Designing a minibinder against a Mesorhizobium cofactor biosynthesis domain

A phenylalanine sits on a helix of the target, among leucine, methionine and cysteine side chains, with an arginine one turn away. Together with a short strand and further helical surface, it forms the site considered here on a dinitrogenase iron-molybdenum cofactor biosynthesis domain-containing protein from an unclassified Mesorhizobium.

Target sequence: MPINQAVVLLGFREAKVFLLKGFMKNDVEIRFIHDRSLIRSCDGQKGKGTERHDFFRDVVRSLDRSLEWLILGNRSSCFGLLMYICHQNLESRVVGVEPIDMPTDADVLSRARDYFAKHDEVVAWQQLAEHGSDC

Starting minibinder, 65 residues: SEIFSFIKVIFKMSKNGSISELIRLRKKFRSLYEIAEKKGLPSVIFVKSLLIIVDLIIDYKLENQ

The binder presents its first and third helices to this site. All structures are predicted, and every binding outcome is computed from them rather than measured. Each design makes three replacements in the incumbent, the best binder so far; replaced residues always belong to the binder.

1. Predicted binding to the target, given Ile7Arg, Asp55Glu and Ile57Trp, drops. Arg7 trades nonpolar contact with target Val94 for a hydrogen bond to the Ser92 backbone, and Glu55 fails to keep the salt bridge to target Arg75. Trp57 spreads over target Phe79, Met83 and Cys86, but the binder moves, and the added packing apparently does not repay the losses.

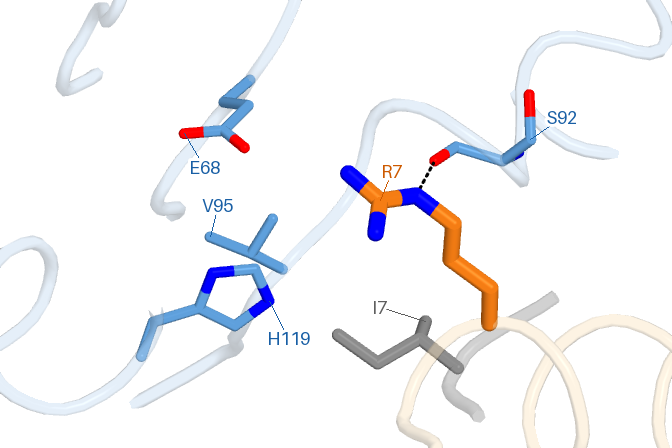
Ile7Arg near target Ser92 and Val95, with the old binder laid onto the new pose, the old side chain gray, the new one orange and target residues blue. Here and below, any dashes link polar atoms that lie close in one sampled model; the text counts only contacts that most of the models share.

2. When Phe4Gln, Lys8Val and Leu56Tyr are introduced into the incumbent, modelled binding is left essentially unchanged. In a shifted pose, Gln4 leaves target His119 and hydrogen bonds to the backbone of Ser92 and Arg93, while Val8 gives up lysine's polar links to target Asn89 and Glu91. Tyr56 keeps target Phe79 and exchanges Arg75 for Met83. Gains and losses seem to cancel, and the starting design remains the incumbent.

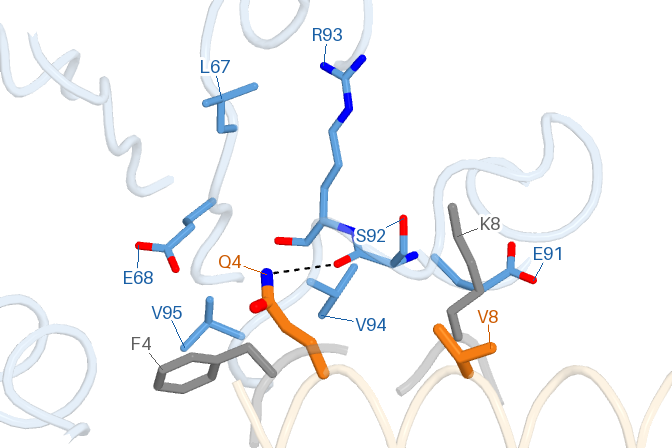
Phe4Gln and Lys8Val beside target Glu91, Ser92 and Arg93, with the old binder laid onto the new pose.

3. The Lys8Arg, Pro42Ala and Ile45Val variant is predicted to lose affinity. Arg8 keeps the salt bridge to target Glu91 but not the hydrogen bond to Asn89. On the third helix, Ala42 and Val45 both leave target Lys118, which Pro42 and Ile45 cover in the incumbent. The smaller side chains may seat this helix differently, since binder Asp55 also loses its bridge to target Arg75.

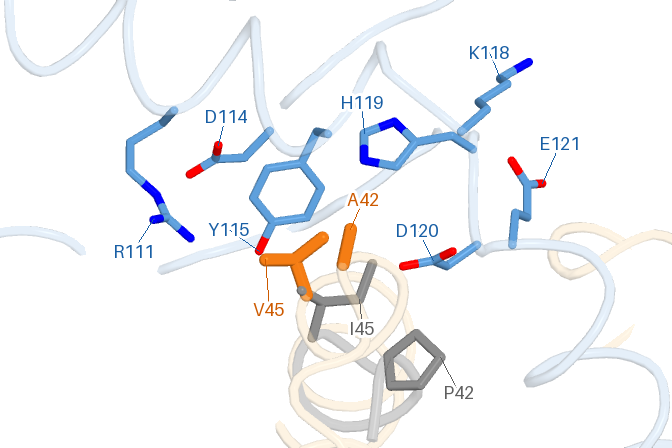
Ile45Val and Pro42Ala with target Asp114, Tyr115, Lys118 and His119.

4. According to the prediction, the Glu2Asn, Phe11Tyr and Phe46His variant binds far better than the incumbent. Where Phe46 has no lasting contact, His46 lies against target Tyr115, His119 and Val122 and hydrogen bonds to His119. Tyr11 retains target Met83 and Cys86 but releases Phe79 and Leu82, and position 2 stays out of the interface. A compact ring that both packs and hydrogen bonds is a plausible source of the gain, although its effect is not isolated. All three replacements carry forward into the new incumbent.

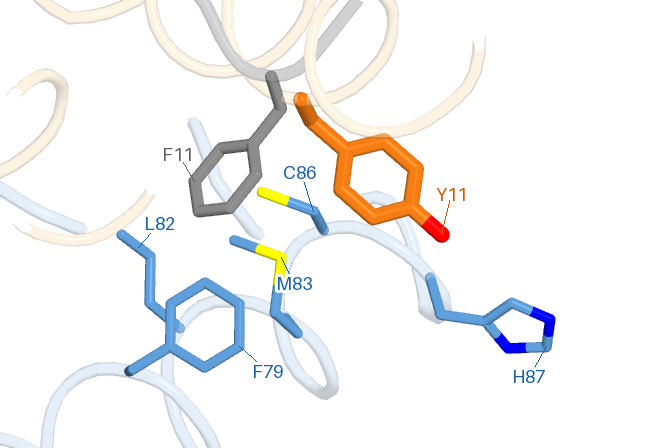
Phe11Tyr with target Phe79, Leu82, Met83 and Cys86.

5. The combination of Phe4His, Pro42Ala and Ile52Thr is expected to weaken binding. His4 moves from target Val95 and Gly96 to hydrogen bond with the backbone of Ser92 and Val94. Ala42 loses proline's packing against target Lys118, Glu121 and Val122, though it gains His119 and a backbone hydrogen bond to Glu121. Thr52 holds target Pro99 but not Val97. Reduced nonpolar coverage along the third helix may outweigh the new bonds.

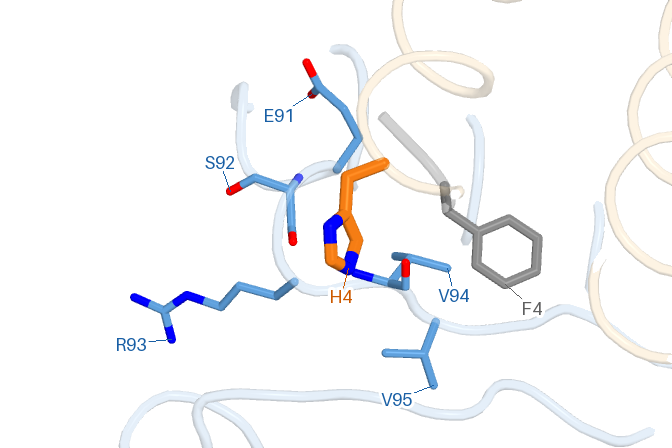
Phe4His near target Ser92, Val94 and Val95, with the old binder superimposed on the new pose.

6. Introducing Phe4Tyr, Ile7Thr and Ser43Asp sharply lowers predicted affinity. Tyr4 rests on target Ser92 instead of Val95 and Gly96, and the smaller, more polar Thr7 loses target Val94. Asp43, like serine, only grazes target Val122. The first helix thus withdraws from a pair of valines, which may account for part of the loss.

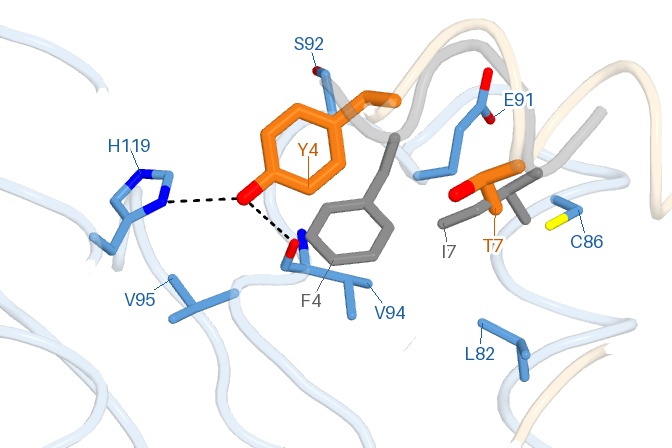
Phe4Tyr and Ile7Thr with target Glu91, Ser92, Val94 and Val95.

7. Computed binding, given Phe4Arg, Ser49Gly and Ile52Met, drops steeply. Binder Ser49 hydrogen bonds to target Tyr115 and the Val97 backbone; glycine has no hydroxyl to do this and also tends to destabilize helices. Met52 loses target Val97 as well, and Arg4 moves to target Ser92. The hold on the target strand appears to loosen as the binder shifts.

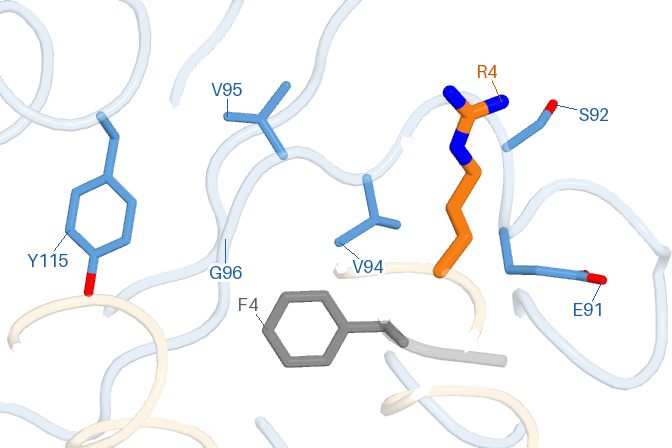
Phe4Arg with target Ser92, Val95 and Gly96.

8. When Ser43Asn, His46Phe and Ile57Tyr are introduced, predicted binding is greatly weakened. Asn43 and Tyr57 keep the partners of the residues they replace. Phe46, however, loses the hydrogen bond to target His119 and the packing against Tyr115, His119 and Val122. Read with design 4, this supports a preference for histidine's polar ring, though the other two replacements may contribute.

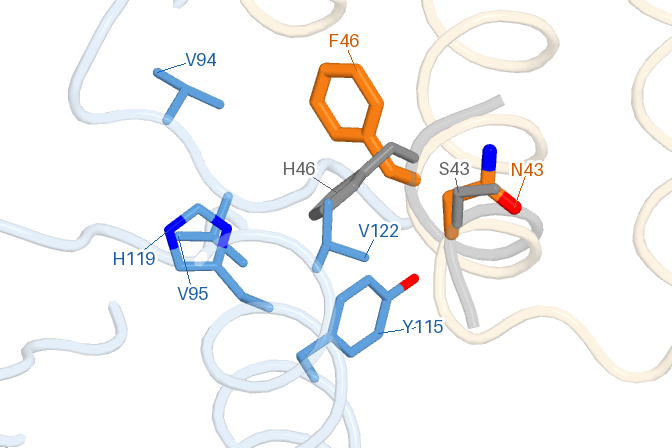
His46Phe and Ser43Asn with target Tyr115, His119 and Val122.

9. The Ile53Gln, Asp55Tyr and Asp59Glu variant loses much of its modelled affinity. Glu59 preserves the salt bridge to target Arg75, while Tyr55 gives up only a marginal contact. Gln53 meets target Leu82 and Val97 just as isoleucine does, but an amide among nonpolar side chains probably pays for shedding its water. The binder also shifts, drawing its Ile45 off target Lys118.

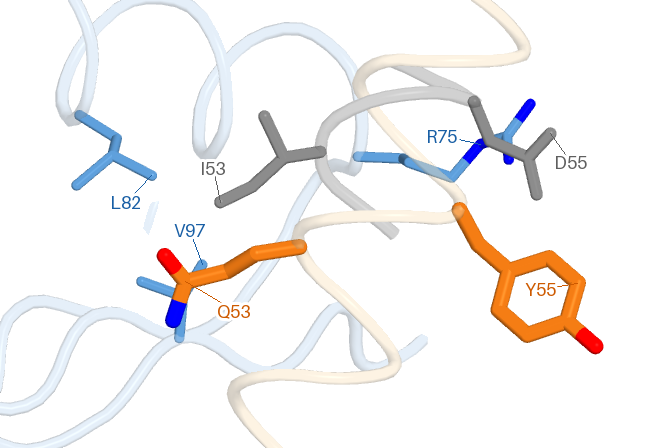
Ile53Gln and Asp55Tyr with target Arg75, Leu82 and Val97.

10. Together, Phe4Asn, Ile52Met and Asp59Ser are expected to weaken binding severely. Ser59 offers target Arg75 a neutral hydrogen bond in place of a salt bridge. Met52 slides from target Val97 toward Glu98, and Asn4 leaves target Val95 and Gly96 for the Ser92 backbone. Lost charge pairing and lost nonpolar packing could both matter.

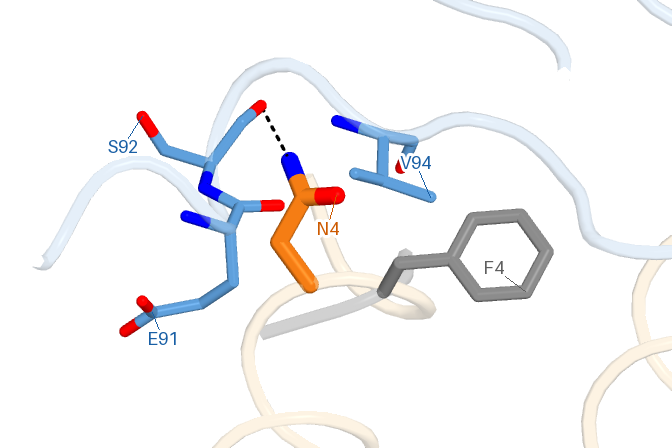
Phe4Asn near target Glu91, Ser92 and Val94, with the old binder laid onto the new pose.

11. Introducing Ser14Asn, Ser43Asp and Ile52Pro lowers computed affinity. Asn14 gains contact with target Phe79 and Met83, and Asp43 remains peripheral. Pro52 keeps target Pro99 but loses Val97. Because proline lacks the backbone amide hydrogen that a helix relies on, it may also distort the third helix, consistent with the altered pose.

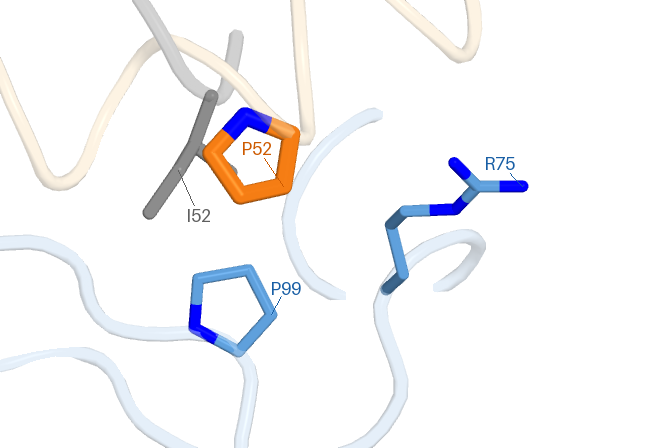
Ile52Pro near target Arg75 and Pro99, with the old binder superimposed on the new pose.

12. According to the prediction, the Asn2Thr, Ser43Glu and Tyr60Glu variant binds about as well as the incumbent. Position 2 still has no regular partner, Glu43 makes fuller contact with target Val122, and Glu60 lies against target Phe79 as tyrosine does. These positions appear tolerant, but the replacements are not kept, and design 4 remains the incumbent.

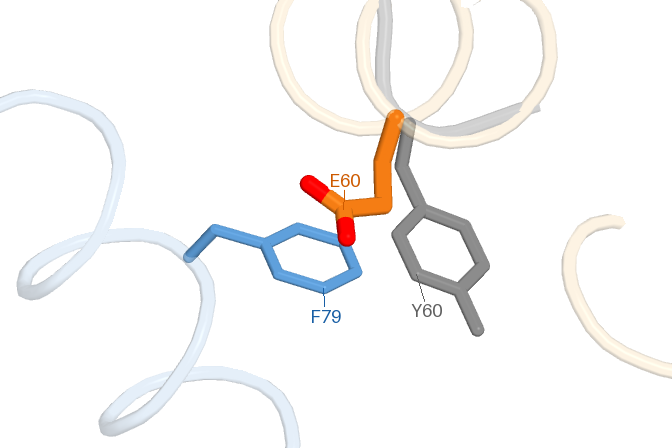
Tyr60Glu beside target Phe79.

13. Modelled binding, given Ser1Thr, Ile3Arg and Asp55Ala, drops. Arg3 forms a salt bridge with target Glu68, where isoleucine merely brushes Gln126; Thr1 and Ala55 have no lasting contacts. The binder moves, separating its Phe4 from target Val95 and its Pro42 from target Val122. The new bridge seems insufficient to offset this disturbance.

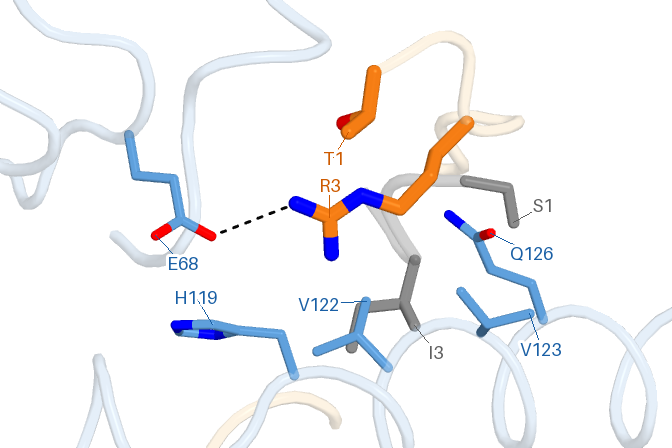
Ile3Arg and Ser1Thr with target Glu68, Val122 and Gln126, the old binder laid onto the new pose.

14. When Ile3Val, Lys8Tyr and Leu56Phe are introduced, computed binding is greatly weakened. Val3 gains target Val95, but Tyr8 loses lysine's hydrogen bonds to target Asn89 and the Cys86 backbone. Phe56 keeps target Arg75 and Phe79, yet nearby binder residues Ile52, Ile57 and Tyr60 each lose a contact. Ring bulk may play a part, although design 2 tolerates tyrosine here, along with the loss of Lys8, so the cause is uncertain.

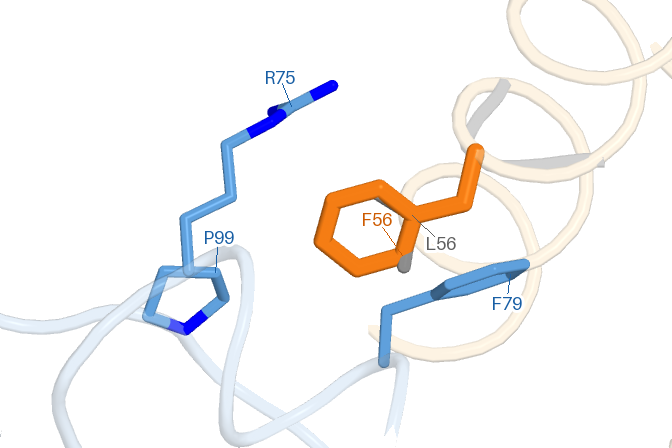
Leu56Phe near target Arg75, Phe79 and Pro99, with the old binder superimposed on the new pose.

15. The Tyr11Glu, Ser14Gln and Lys48Val variant is predicted to lose a great deal of affinity. Glu11 keeps target Cys86 but loses Met83, which Gln14 now reaches. Val48 gives up a faint contact with target Glu98. A likely cost is the exchange of an aromatic ring for a carboxylate beside two largely nonpolar, sulfur-containing side chains.

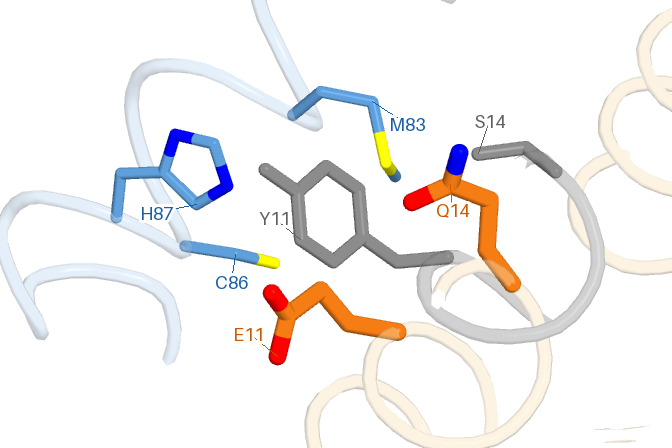
Tyr11Glu and Ser14Gln with target Met83, Cys86 and His87.

16. According to the prediction, the Tyr11Phe, Ile52Tyr and Leu56Phe variant binds far worse than the incumbent. Phe11 regains target Leu82, Tyr52 trades target Val97 for Glu98, and Phe56 keeps leucine's partners. Two large rings a turn apart may displace the third helix, whose Pro42 and Ile45 lose target Val122 and Lys118, respectively.

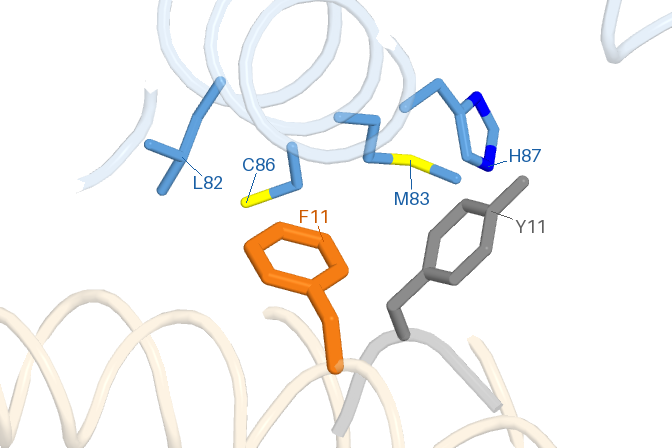
Tyr11Phe with target Leu82, Met83 and Cys86.

17. The combination of Phe4His, Leu56Met and Lys61Val is expected to improve binding. Met56 keeps target Phe79 and exchanges Arg75 for Cys78, plausibly a better neighbor for a flexible, nonpolar chain. His4 moves to target Ser92 while binder Ile3 takes over target Val95, and binder Lys48 recovers its salt bridge to target Glu98. Position 61 has no lasting contact before or after. No single replacement can be credited, and all three enter the new incumbent.

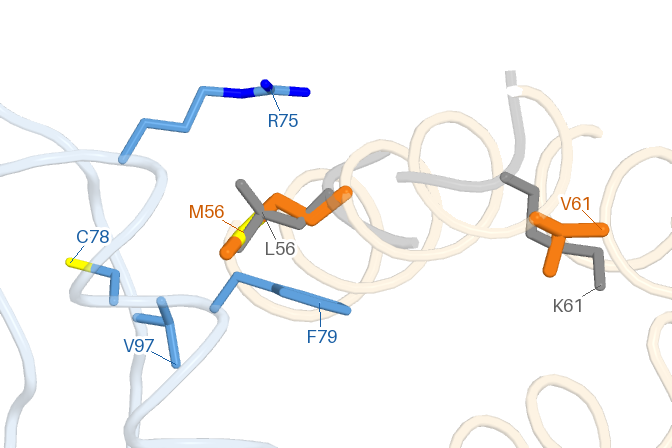
Leu56Met and Lys61Val with target Arg75, Cys78 and Phe79.

Design 17 is the best overall. It carries Glu2Asn, Phe4His, Phe11Tyr, Phe46His, Leu56Met and Lys61Val, has a confidently modelled interface, and is predicted to bind far better than the starting design.

Final sequence: SNIHSFIKVIYKMSKNGSISELIRLRKKFRSLYEIAEKKGLPSVIHVKSLLIIVDMIIDYVLENQ

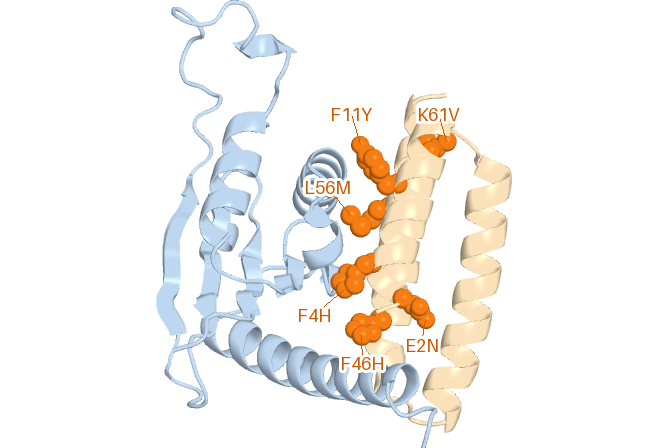
The whole final complex, with the target pale blue, the binder pale orange and the side chains that differ from the start as orange spheres.

Because replacements come in threes, preferences at single positions are inferences. The predictions favor a third helix that spans the site. At one end, binder Pro42 and Ile45 pack along the target helix from Tyr115 to Val122, and His46 adds a polar ring that hydrogen bonds to target His119. In the middle, the small hydroxyl of binder Ser49 links target Tyr115 and the Val97 backbone, Lys48 pairs with target Glu98, and the branched, nonpolar Ile52 and Ile53 cover target Pro99, Val97 and Leu82. At the other end, binder Met56 and Ile57 meet target Phe79, and acidic Asp59 pairs with target Arg75.

On the first helix, the predictions favor tyrosine at position 11 against target Met83 and Cys86, and nonpolar cover for target Val94 and Val95, supplied by Ile7 and either position 3 or 4. Binder positions 2, 60 and 61 appear more permissive. The predictions disfavor designs with smaller side chains at 42 and 45, phenylalanine at 46 or 56, glycine at 49, any of the tested alternatives to Ile52, an amide at 53 or a negative charge at 11. Above all, they favor new contacts that leave the third helix seated across the site.